Fitting a nanobody to the UPF0225 protein CEPID_06110

How does a binder grip a surface that is oily in one place and charged in the next? This site on the bacterial UPF0225 protein CEPID_06110 sets aromatic side chains beside a long loop bearing acidic groups and exposed backbone, so a partner faces both kinds of chemistry at once. Every structure and effect reported here rests on computer prediction, not measurement.

The target sequence: MNDSDRCPCCSGLSYGECCGRYHRGAAAPTAEALMRSRFSAFATHNADYLLQTWHEDSRPATLGFDDSIEFFRLNILHTTGGGPFDTHGTVEFEAFYRAGGTVGSQRENSSFTKVDGCWIYTQGEFV

The starting nanobody: QVQLVESGGGLVQAGGSLRLSCAASGFTNSFFDMAWFRRAPGKEREFVAAISWSGDKTFYTDSVKGRFTISRDHAKNTVSLQMNSLRPEDTAVYYCAAASPMIVTDSSPNYGYWGQGTRVTVSA

The predicted pose of the binder on its target:
Amino acid sequence: MNDSDRCPCCSGLSYGECCGRYHRGAAAPTAEALMRSRFSAFATHNADYLLQTWHEDSRPATLGFDDSIEFFRLNILHTTGGGPFDTHGTVEFEAFYRAGGTVGSQRENSSFTKVDGCWIYTQGEFV
Amino acid sequence: QVQLVESGGGLVQAGGSLRLSCAASGFTNSFFDMAWFRRAPGKEREFVAAISWSGDKTFYTDSVKGRFTISRDHAKNTVSLQMNSLRPEDTAVYYCAAASPMIVTDSSPNYGYWGQGTRVTVSA
Repeated sequence: MNDSDRCPCCSGLSYGECCGRYHRGAAAPTAEALMRSRFSAFATHNADYLLQTWHEDSRPATLGFDDSIEFFRLNILHTTGGGPFDTHGTVEFEAFYRAGGTVGSQRENSSFTKVDGCWIYTQGEFV
Repeated sequence: QVQLVESGGGLVQAGGSLRLSCAASGFTNSFFDMAWFRRAPGKEREFVAAISWSGDKTFYTDSVKGRFTISRDHAKNTVSLQMNSLRPEDTAVYYCAAASPMIVTDSSPNYGYWGQGTRVTVSA
């Protein structure tokens, strides 16, 4: 993924001006920004970013990406909390993916909390 | 409604084999990674094996590597666990689980759909 490429999170910005900043160490200011940066990490197979933004209580010891699956679109549907002054938040989204020309999607409602001032993913539920 | 139904459990002597099957239904328009977890009496549920949607990634807990094989059949919408060289410590209720294909993991909270379980008893 090059900084000039379109950001996978569908913000309309380049990767370098959007999720790439968070992947390099800038803190996401909201739960939505963290969710977008994690979607971009799924799309770019950035396991380290996913693990470091994952609450330790639910963090997997190992993870793998299915090379046949391409994530290509993210729609943010609804949020609760997750603002700069909140300590908890949720982000409901629909993620779109394809394999062998077939398109699938999944709606999830992800939960987030602040740990040491940083937004962290806790868990998701299928919707 | 998504449903996962396990079958193939039973009583077997140590050194024997069983094949568990998980039939999935209600997954229209979605792809899923699949896994097996187990719960021994009085213990917490633990990871056994996982397989990505395409089947190209598989993970196993260390105690079953070389003995258990996870596989899937997209035409039948099933996932199987071939369990060979069974030991008494493999005695448990085995659960099938499913998650979105974003990642395949060994972590129980990442799986959103669960079967009711099938009992496996391995006698000494």

Numbering runs sequentially along each chain, without an antibody scheme. Each variant is made from the best design so far, called the parent.

How does predicted binding respond to F59I with D106T? It is greatly impaired. In the parent, binder F59 in CDR2 rests on target L63 and G64, while binder D106 in CDR3 hydrogen-bonds to target A61 and T62. The variant cannot be placed reliably. Losing either the ring or the carboxylate could be responsible.

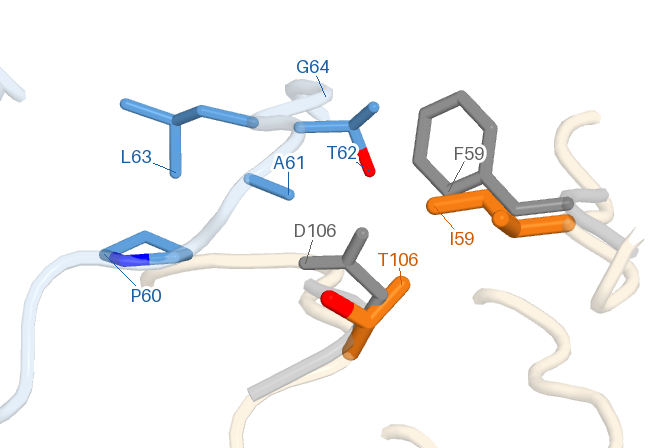
Binder edits F59I and D106T are shown with old side chains gray, new ones orange, and target P60 through G64 blue. Throughout, dashed lines are the polar contacts of just the one model drawn; only those that persist from model to model count as bonds in the text.

Is D56F with A99S a predicted improvement or a regression? Neither; it performs about on par, and the parent stays. In CDR2, D56F removes a negative charge near target D66, but the ring finds no lasting partner. CDR3 position 99 only grazes target F126 either way. Binder S52 and N110 gain hydrogen bonds while binder K57 loses its salt bridge to target D67, so the changes may cancel.

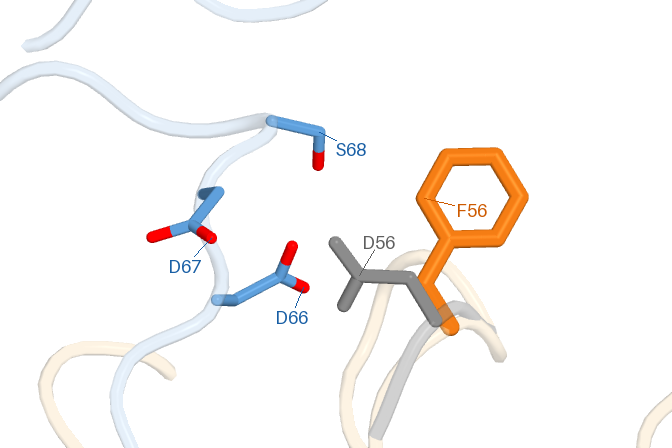
Binder edit D56F is shown beside target D66, D67 and S68.

What do S30N and S54R do to modelled recognition of the target? Recognition suffers badly. Binder S30 in CDR1 has no regular partner in the parent, whereas S54 in CDR2 hydrogen-bonds to target D66 through both backbone and side chain. No dependable complex emerges. Arginine may be too bulky here, though this pair cannot separate the edits.

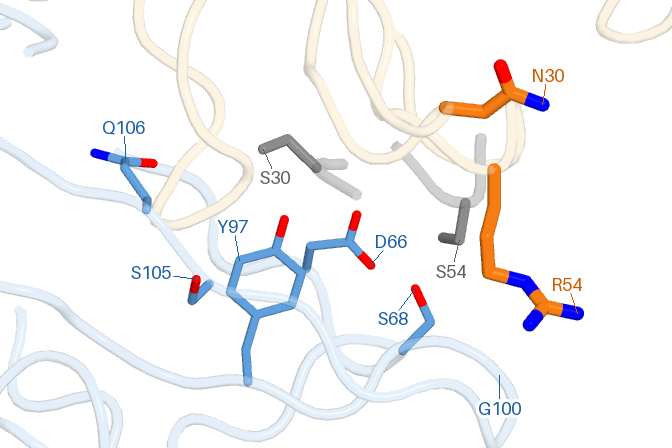
Binder edits S30N and S54R appear with target D66, S68, Y97 and S105.

Where does S100T land relative to the parent? Below it in predicted binding. This CDR3 residue keeps its contact with target Q106 and adds a hydrogen bond to it, but binder D106 loses its hydrogen bonds to target T62. The extra methyl group may shift CDR3, trading a valuable attachment for a lesser one.

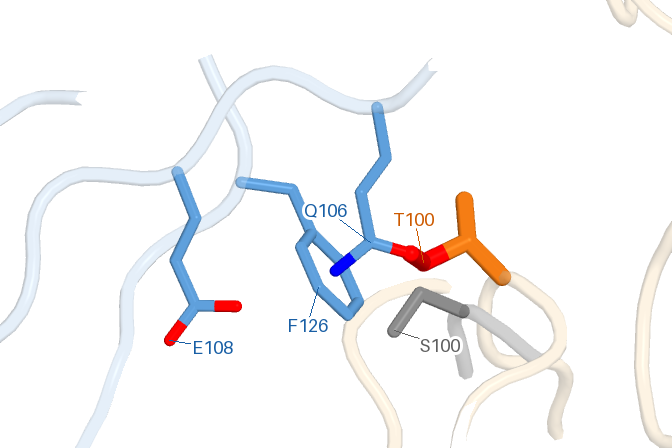
Binder edit S100T is drawn with target Q106, E108 and F126.

What is the computed outcome of F59N with S107Q? Impaired binding. Binder N59 gives up the ring's contacts with target L63 and G64. In CDR3, Q107 lies against target R59 and P60 but lacks serine's hydrogen bond to the target S58 backbone. The binder's K57 salt bridge also disappears, as does its I103 contact with target F65. Either edit could contribute.

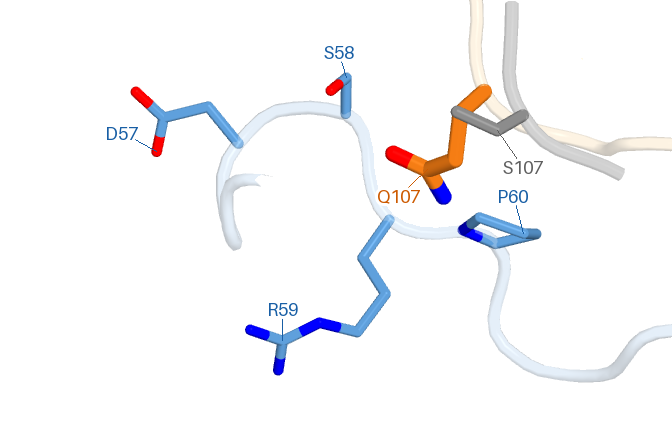
Binder edit S107Q is shown beside target D57 through P60.

Is D106L expected to be a step forward or back? A long step back. The parent's aspartate hydrogen-bonds to the backbone of target A61 and T62 and to the T62 side chain. Leucine's side chain can form none of these bonds, and the variant has no trustworthy placement. This single edit suggests that the aspartate anchors CDR3 to the target loop.

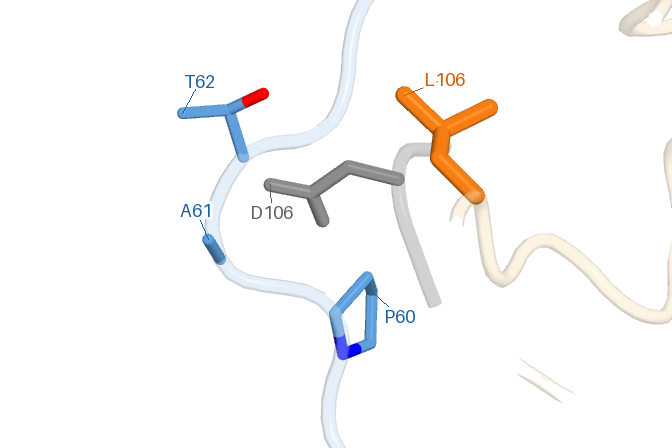
Binder edit D106L appears with target P60, A61 and T62.

How do N110Y and G112S affect predicted recognition? It looks essentially the same, so neither is kept. In CDR3, position 110 loses its contact with target W54, while position 112 goes from brushing target F126 to resting against it. Binder T105 also exchanges contact with target P60 for a hydrogen bond to the T62 backbone. Gains and losses appear to balance.

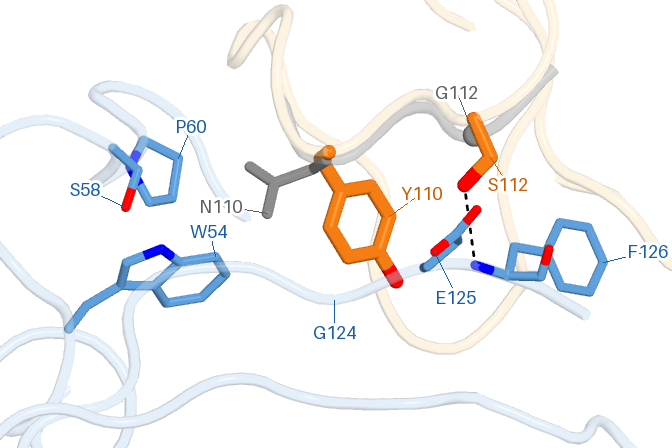
Binder edits N110Y and G112S are drawn with target W54, S58 and F126.

Where do the predictions place M102E with T105N? Above the parent, and both edits carry forward. Like methionine, binder E102 in CDR3 lies against target F42 and F71, but it adds a hydrogen bond to target Q106, despite approaching the like-charged E108. Binder N105 retains target P60 and also reaches L63. Binder K57 and D106 gain hydrogen bonds to the target backbone. These additions may outweigh the repulsion, though neither edit can be credited alone.

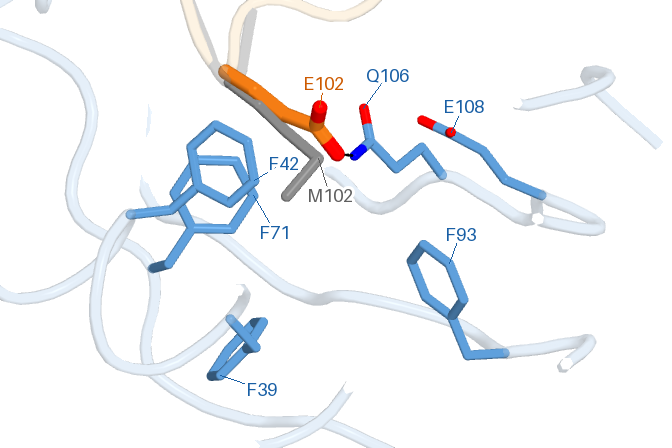
Binder edit M102E is shown among target F42, F71, Q106 and E108.

How does modelled binding fare with N29R and N105D? It is severely impaired. Binder N29 in CDR1 only skims target G104 and S105 in the parent, while binder N105 sits against target P60 and L63. The variant's position is uncertain. A new negative charge against those nonpolar residues may be costly, but the arginine could also matter.

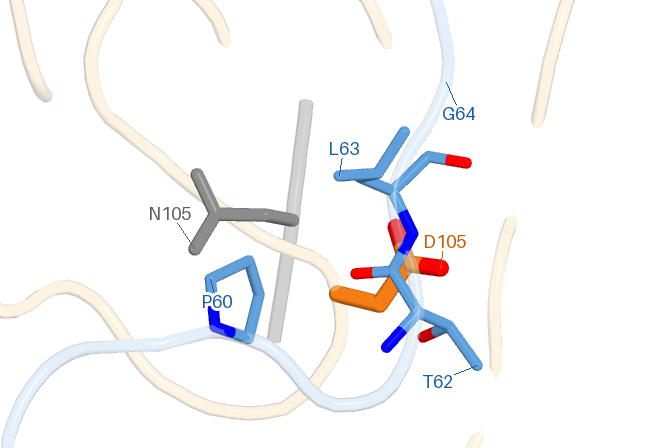
Binder edit N105D is laid onto the earlier design's pose beside target P60, T62, L63 and G64.

Is S54R alone an improvement or a regression? A large predicted regression, with no reliable arrangement of the complex. Arginine might seem a natural partner for target D66, but the parent's serine already hydrogen-bonds to it at close range. Both variants carrying S54R fare badly, suggesting that fit matters more here than opposite charge.

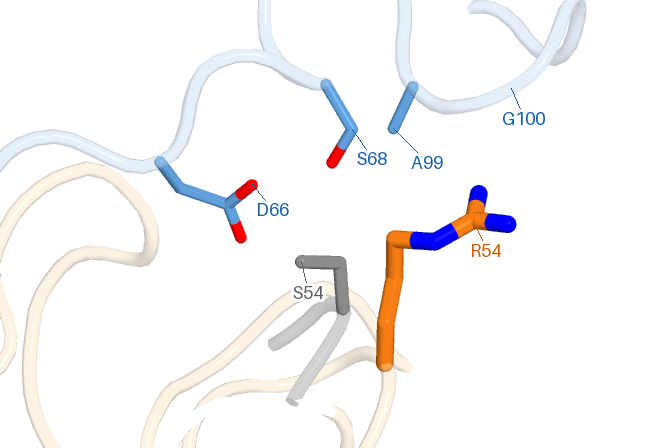
Binder edit S54R appears with target D66, S68, A99 and G100.

What happens to computed recognition with S52R and W53F? It suffers greatly. In the parent's CDR2, S52 touches target D66, while W53 bonds to D66 through its backbone and covers target S68, I69 and A99. The new contacts cannot be read with confidence. Crowding by arginine, reduced coverage by the smaller ring, or both may be at work.

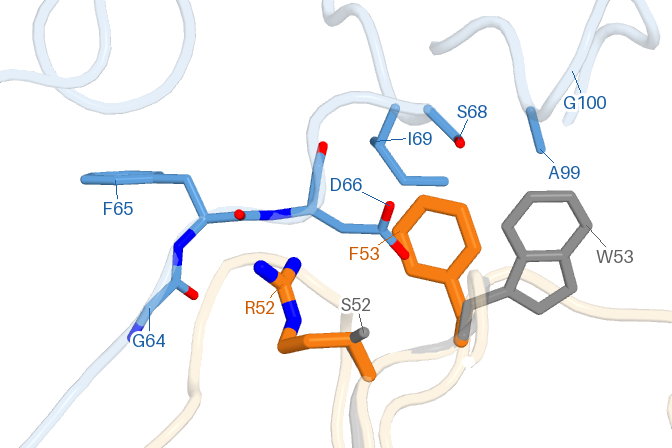
Binder edits S52R and W53F are overlaid on the earlier design's pose with target D66, S68, I69 and A99.

Where does F59H stand against the parent? Far below it in predicted binding. Histidine leaves target L63 and G64 to touch and hydrogen-bond with T62. Binder F31 and W53 lose some contact, and binder K57 loses its bond to the target F65 backbone. Every variant replacing F59 falls behind, which suggests that this stretch prefers a flat, nonpolar ring.

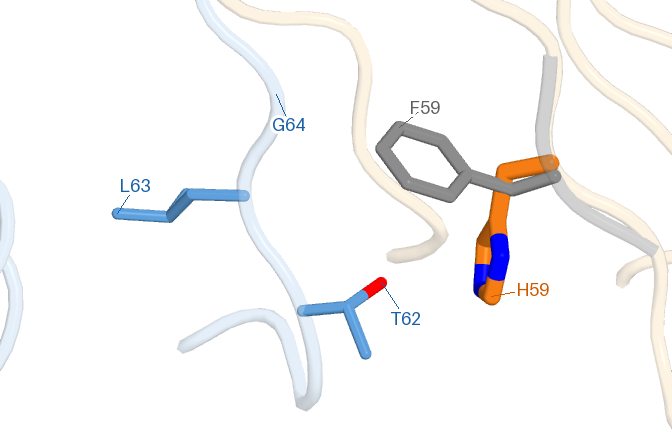
Binder edit F59H is drawn beside target T62, L63 and G64.

What binding outcome is predicted for E102F? Improved binding, making this the new parent. Phenylalanine keeps the contacts with target F42 and F71 and extends to F93 and A95. It gives up the hydrogen bond to target Q106 but removes the negative charge near E108. An aromatic ring probably suits this phenylalanine-lined pocket better than a carboxylate does.

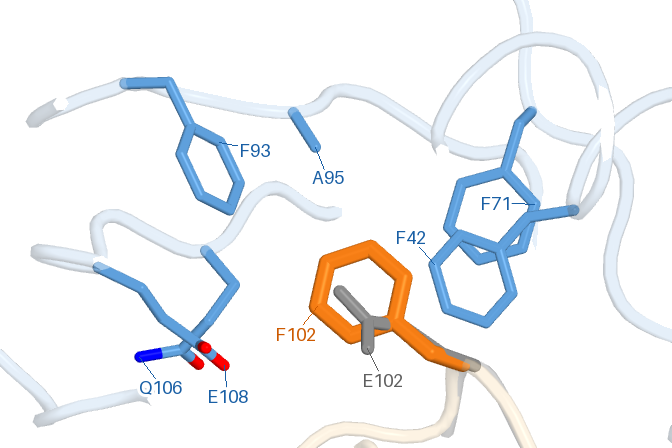
Binder edit E102F is shown among target F42, F71, F93 and A95.

Is S107N a gain or a loss in expected binding? A large loss. Like serine, the binder's asparagine hydrogen-bonds to the target S58 backbone and touches P60, and it also leans on S58. The contacts do not explain the drop.

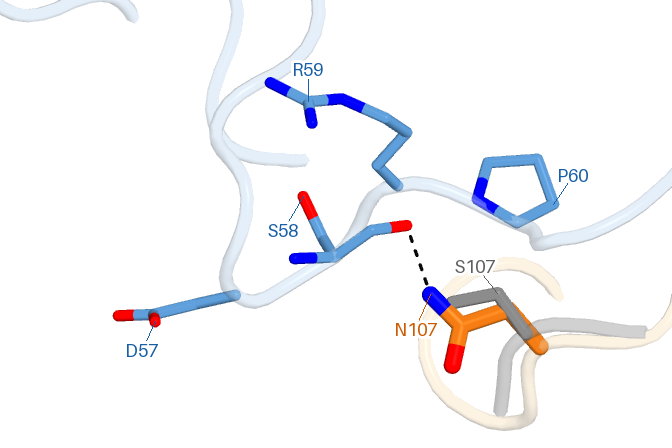
Binder edit S107N appears beside target D57 through P60.

How do S100G and I103V change modelled recognition? Recognition improves, and both CDR3 edits are kept. The parent's S100 touches target Q106 and hydrogen-bonds to E108, whereas glycine only brushes target Q106 and F126. Binder V103 meets the same target residues as isoleucine: F42, W54, L63 and F65. Binder F102 gains contact with target Q106. Smaller residues may let CDR3 settle more comfortably, but their separate effects are unknown.

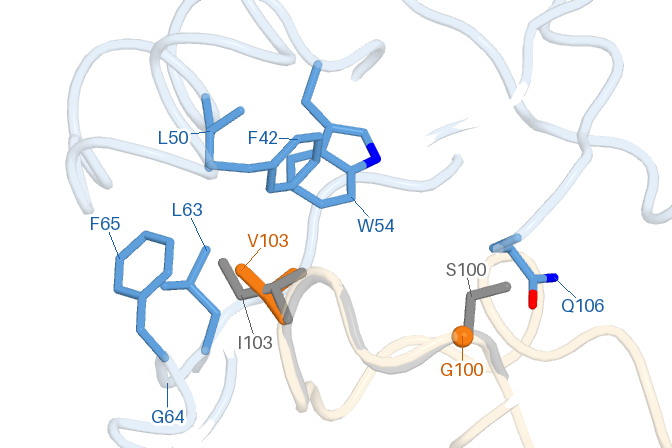
Binder edits S100G and I103V are drawn with target F42, W54, L63, F65 and Q106.

Which design is best overall? The one carrying S100G, M102F, I103V and T105N relative to the start. It is predicted to bind far better than the starting nanobody, and its interface is modelled with confidence.

Its sequence: QVQLVESGGGLVQAGGSLRLSCAASGFTNSFFDMAWFRRAPGKEREFVAAISWSGDKTFYTDSVKGRFTISRDHAKNTVSLQMNSLRPEDTAVYYCAAAGPFVVNDSSPNYGYWGQGTRVTVSA

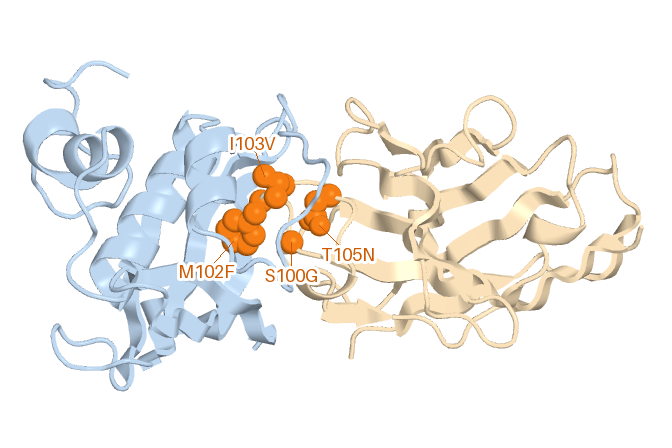
The whole final complex shows the target in pale blue and the binder in pale orange, with side chains that differ from the start as orange spheres.

What does this target want from a binder? The predictions favor a nonpolar CDR3 core, with binder F102 among target F42, F71, F93 and A95, and a compact aliphatic residue at 103 against target W54, L63 and F65. Binder G100, V103 and N105 are favored only as parts of paired edits. Along the target loop, the preferred binder has aspartate at 106 for A61 and T62, serine at 107 for S58, serine at 54 for D66, and phenylalanine at 59 over L63 and G64. It also retains the rings of F31 and W53, and the V104 backbone bond to target G64, though none is tested alone.

The predictions disfavor arginine at binder position 54, threonine at 100, larger amides at 107, and the tested replacements of F59 and D106. An extra hydrogen bond or an opposite charge appears to be poor compensation for disturbing the close fit along the target loop.